Biochemist: The target is an ArsR/SmtB family metalloregulator transcription factor from Cyanophyceae.

Target sequence: MEIVFNPGELETLASRFKILAEPTRLQILAALCNQEHSVQEICDCTGLLQGNVSKHLRLMKAAGVVACRRQGVWRYYRVIDLDLLALCARTRNASNASCE

Starting binder sequence: DKKKIKKEIKELIKELKKLAKKIKNPFFKEVLEYIIKIFENFSSGDPALTEAVVDALEGMKEYFEKNGDNVPIEALDILVKKLKKLIEKIKKEQ

Structural biologist: Every structure and every effect on binding here is a computational prediction, not a measurement.

Biochemist: In the first trial, does the binder mutation M60F reduce binding?

Structural biologist: No, predicted binding holds. M60, on helix 3, only grazes target L26, and phenylalanine finds no steady partner. Elsewhere, binder S43 gains target E2 while binder F42 loses target L10. The starting design remains the running best.

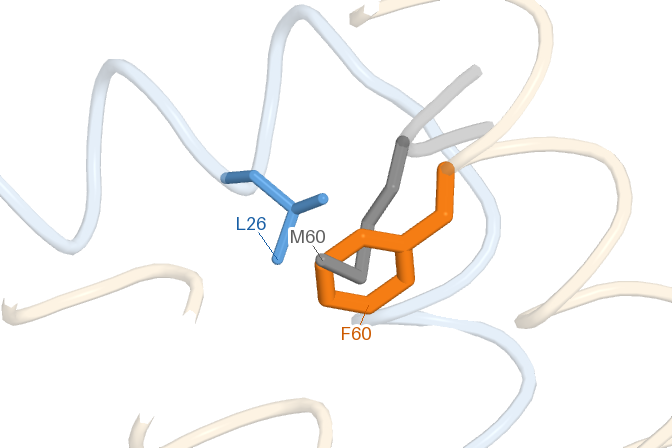
M60F near target L26, with the old side chain gray, the new one orange and target residues blue. Only one of the repeated predictions is pictured each time, with dashes for its possible hydrogen bonds; the text goes by what most predictions agree on, which may be fewer bonds.

Biochemist: Does E30T/A52G enhance binding?

Structural biologist: No, predicted binding falls sharply. E30, on helix 2, lies against target L87 and forms a salt bridge with target R90, while A52, on helix 3, touches target F17. The variant cannot be placed reliably. Threonine removes the charge and glycine may loosen the helix, but either could be responsible. Neither is kept.

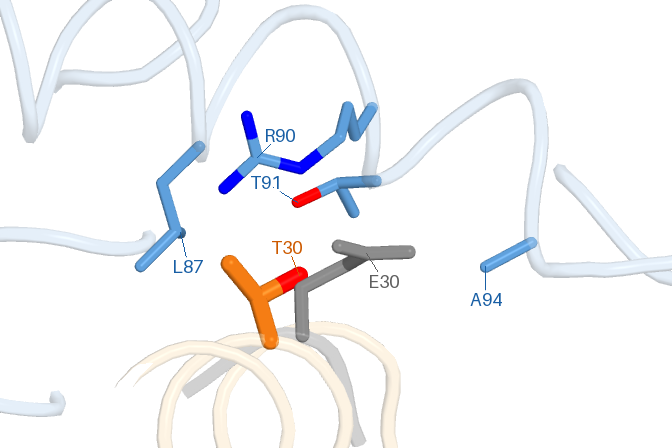
E30T laid onto the earlier pose, near target L87, R90, T91 and A94.

Biochemist: Does V31P undermine what the running best does well?

Structural biologist: Yes, severely, in the prediction. V31 rests against target L26 and L87, and the proline variant has no dependable pose. Proline lacks a backbone amide hydrogen, so it probably distorts helix 2.

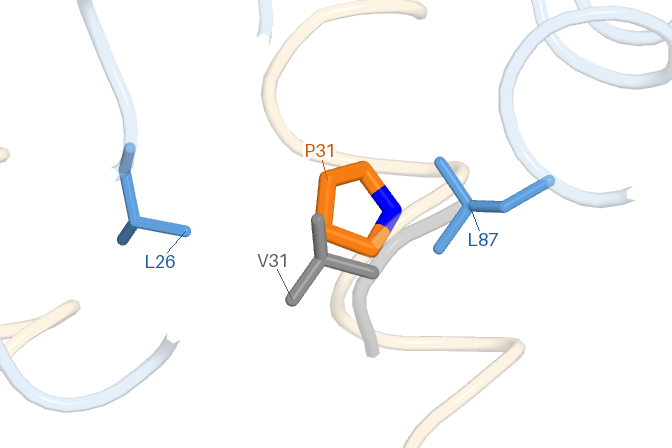
V31P laid onto the earlier pose, near target L26 and L87.

Biochemist: Verdict on Y34F?

Structural biologist: Predicted to be highly detrimental. Y34, on helix 2, hydrogen-bonds to target R16 and D83 and also nestles against target F17 and L87. Phenylalanine leaves the placement uncertain. Only the hydroxyl is removed, which suggests those hydrogen bonds matter greatly.

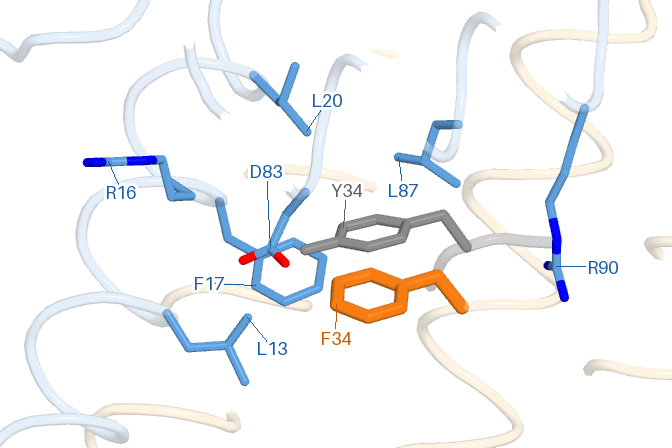
Y34F among target R16, F17, D83 and L87.

Biochemist: Does F27E make the binder bind better?

Structural biologist: No, it is expected to bind far worse. F27, on helix 2, covers target L26, L29, A30, C33 and L87. With glutamate, no convincing complex emerges, plausibly because a charge replaces a large ring on that greasy patch.

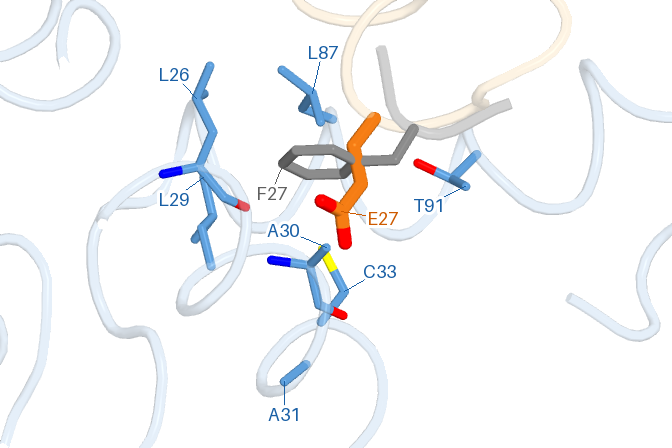
F27E laid onto the earlier pose, near target L26, L29, A30, C33 and L87.

Biochemist: Would I35L hurt the binder's grip?

Structural biologist: Yes, the modelled grip weakens. I35, on helix 2, meets target F17, and with leucine the pose becomes unreliable. The two are equally large and similarly hydrophobic, so shape may be what counts. I35 stays.

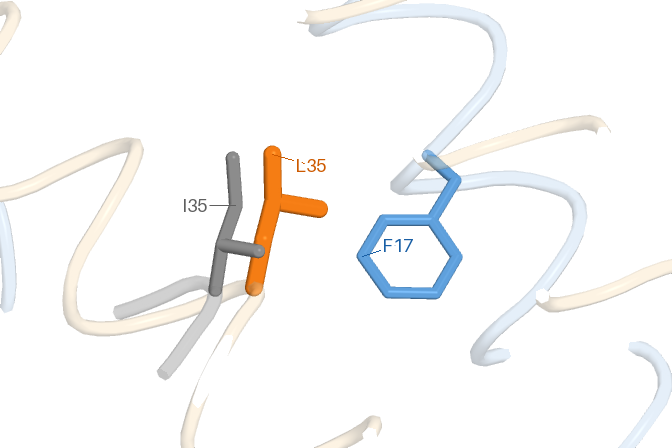
I35L beside target F17.

Biochemist: Does F27M/L49N reduce binding?

Structural biologist: Yes, predicted binding drops steeply, with no trustworthy pose. Flexible methionine replaces the ring on the patch around target L26, and polar asparagine replaces a helix 3 leucine that touches target F17. Both could cost hydrophobic contact, and this trial cannot separate them.

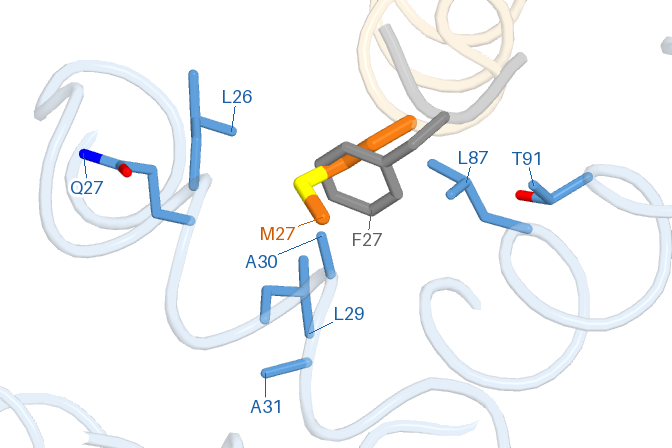
F27M laid onto the earlier pose, near target L26, L29, A30 and L87.

Biochemist: Does F42Y enhance binding?

Structural biologist: No, computed binding is essentially unaltered. F42, in a loop, touches target F5, L10 and L13. Tyrosine keeps F5 and trades the leucines for target I3, apparently an even exchange. The starting design is still the running best.

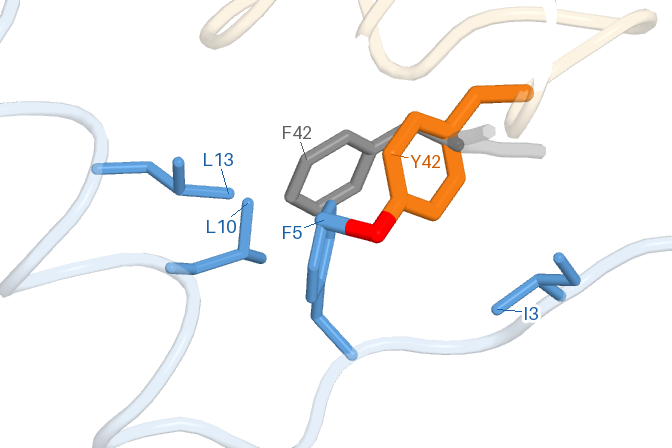
F42Y near target I3, F5, L10 and L13.

Biochemist: Does A48K undermine the running best?

Structural biologist: No, it is predicted to build on it. Neither alanine nor lysine at this helix 3 position makes a steady target contact, so the contacts don't explain the gain. A48K is carried forward.

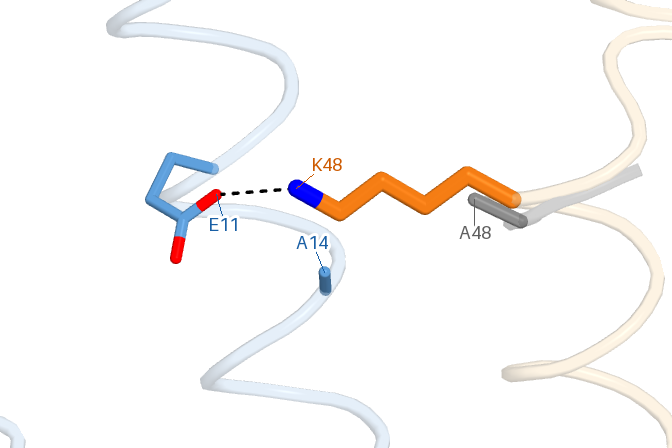
A48K with target E11 and A14.

Biochemist: Verdict on Y34L?

Structural biologist: Strongly detrimental, as modelled. In the running best, Y34 hydrogen-bonds to target R16 and D83 and contacts target F17, L20 and L87. Leucine has neither ring nor hydroxyl and gives no reliable pose. As with phenylalanine, hydrophobicity alone seems insufficient.

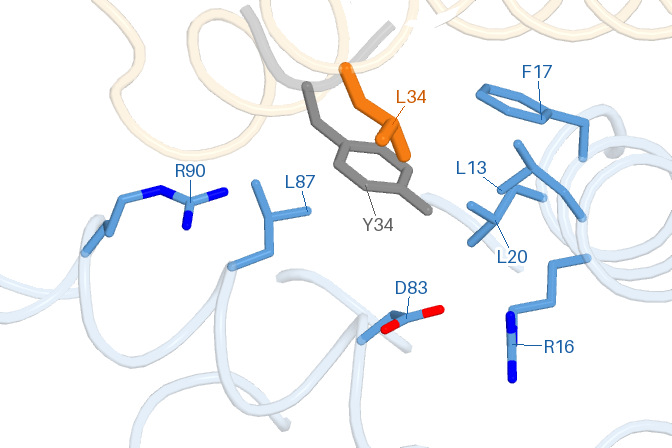
Y34L among target R16, F17, L20, D83 and L87.

Biochemist: Does I35S make the binder bind better?

Structural biologist: No, predicted binding is much worse, and the placement is uncertain. Small, polar serine is a poor substitute for isoleucine against the ring of target F17. Together with the leucine result, this suggests the position needs both hydrophobic bulk and a particular shape.

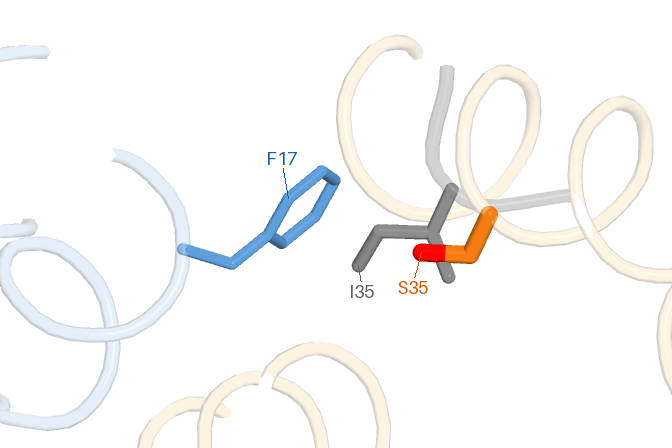
I35S beside target F17.

Biochemist: Would V31F/G59A hurt the grip?

Structural biologist: No, it is predicted to improve it. F31 keeps valine's contacts with target L26 and L87 and adds target L20, which binder Y34 gives up. On helix 3, G59 only skims target A21, P23 and L26, whereas alanine settles against target A21, E22 and P23. Its methyl may fill a small gap and steady the helix, but neither mutation can take the credit alone. Both enter the running best.

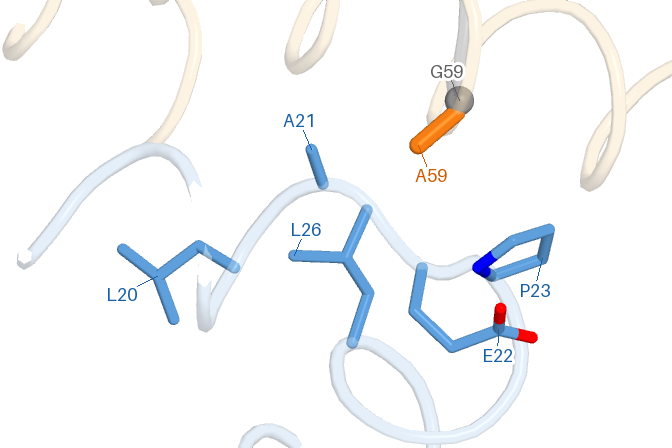
G59A near target L20, A21, E22, P23 and L26.

Biochemist: Does V53I reduce binding?

Structural biologist: No, computed binding increases. V53, on helix 3, hardly reaches target F17, while isoleucine makes solid contact. Binder A56 also picks up target L20. The extra carbon probably tightens the hydrophobic fit, and V53I is kept.

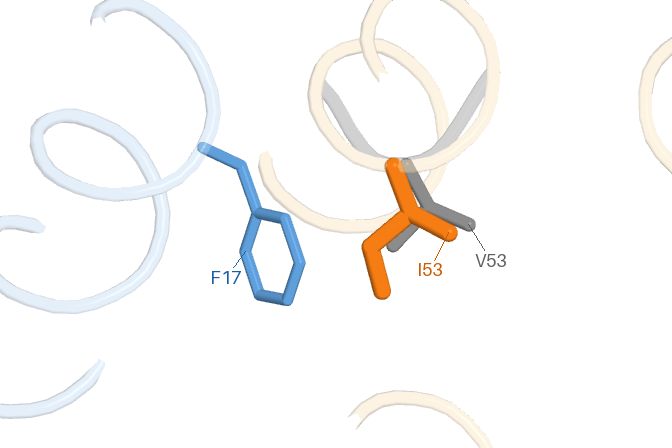
V53I beside target F17.

Biochemist: Does A59Y enhance binding?

Structural biologist: No, it greatly reduces predicted binding. A59 sits close against target A21, E22 and P23, and the tyrosine variant has no credible pose. A space that accepts glycine or alanine is probably too tight for a ring.

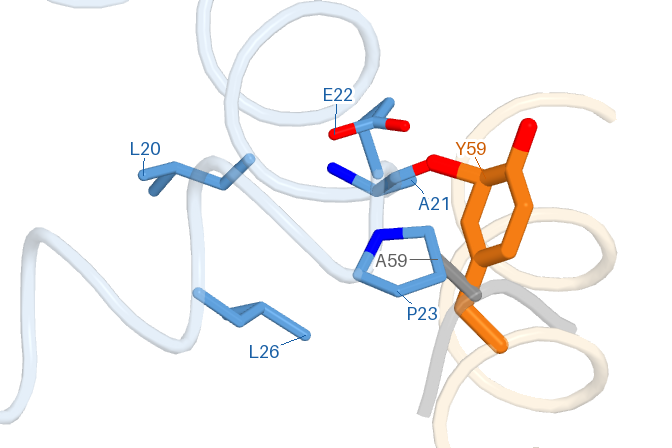
A59Y near target L20, A21, E22, P23 and L26.

Biochemist: Does P26F undermine the running best?

Structural biologist: No, it keeps pace in the prediction. Binder P26, on helix 2, touches target S95. Phenylalanine adds target A94 and S98, and binder A52 picks up target F17. These extra contacts bring no clear benefit, so proline stays.

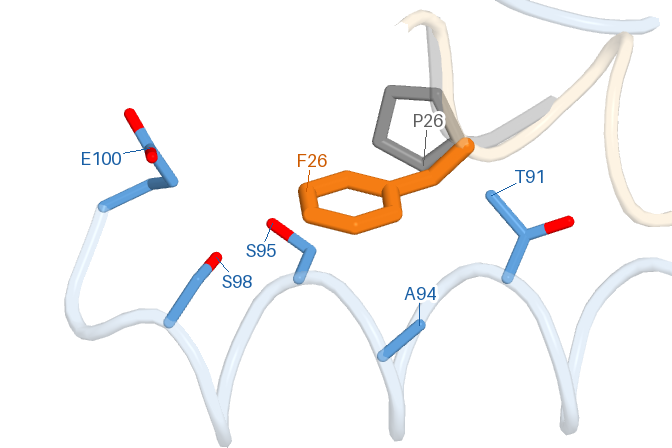
P26F near target A94, S95 and S98.

Biochemist: Verdict on F31I?

Structural biologist: Predicted to be beneficial. F31 lies against target L20, L26 and L87, while isoleucine only brushes L26 and L87. The contacts don't explain why less contact does better, though a smaller side chain might let its neighbours settle. F31I joins the running best.

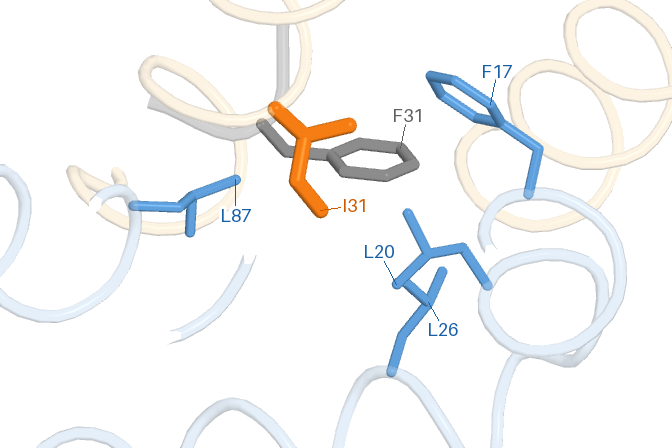
F31I among target F17, L20, L26 and L87.

Biochemist: Which design is best overall?

Structural biologist: The one carrying V31I/A48K/V53I/G59A. It is predicted to bind far better than the starting design, and its interface is modelled with confidence.

Final binder sequence: DKKKIKKEIKELIKELKKLAKKIKNPFFKEILEYIIKIFENFSSGDPKLTEAIVDALEAMKEYFEKNGDNVPIEALDILVKKLKKLIEKIKKEQ

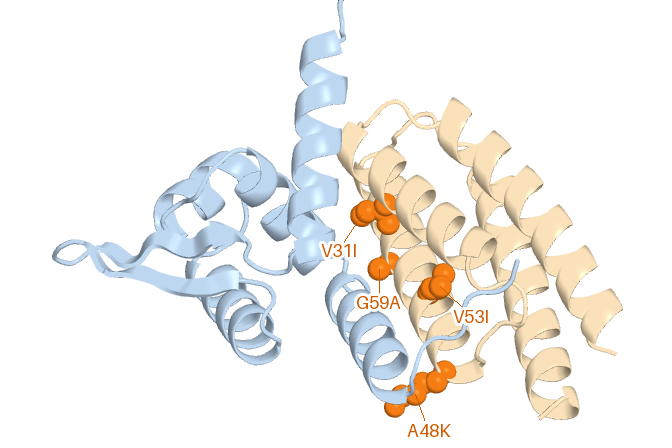
The final complex, with the target pale blue, the binder pale orange and side chains that differ from the start as orange spheres.

Biochemist: What does this target want from a binder?

Structural biologist: The predictions favor hydrophobic cover on two patches. Binder I35, I38, L49 and I53 surround target F17, with isoleucine preferred at 35 and 53. Binder F27 spreads its ring over the patch around target L26 and L87, with binder F28 also meeting L26.

They also favor well-placed polar groups. Tyrosine at binder position 34 supplies a hydroxyl for target R16 and D83. Binder E30 pairs with target R90, and binder K6 and D55 pair with target E2 and K18, though none of these salt bridges is tested alone.

Binder position 59 suits a small residue such as alanine, facing target A21, E22 and P23. Isoleucine at 31 and lysine at 48 are favored for reasons the contacts leave open, while the aromatic swaps at 26, 42 and 60 make little difference.

The changes to avoid in the binder are proline at 31, a negative charge at 27, loss of the hydroxyl at 34, leucine or serine at 35, and a bulky ring at 59.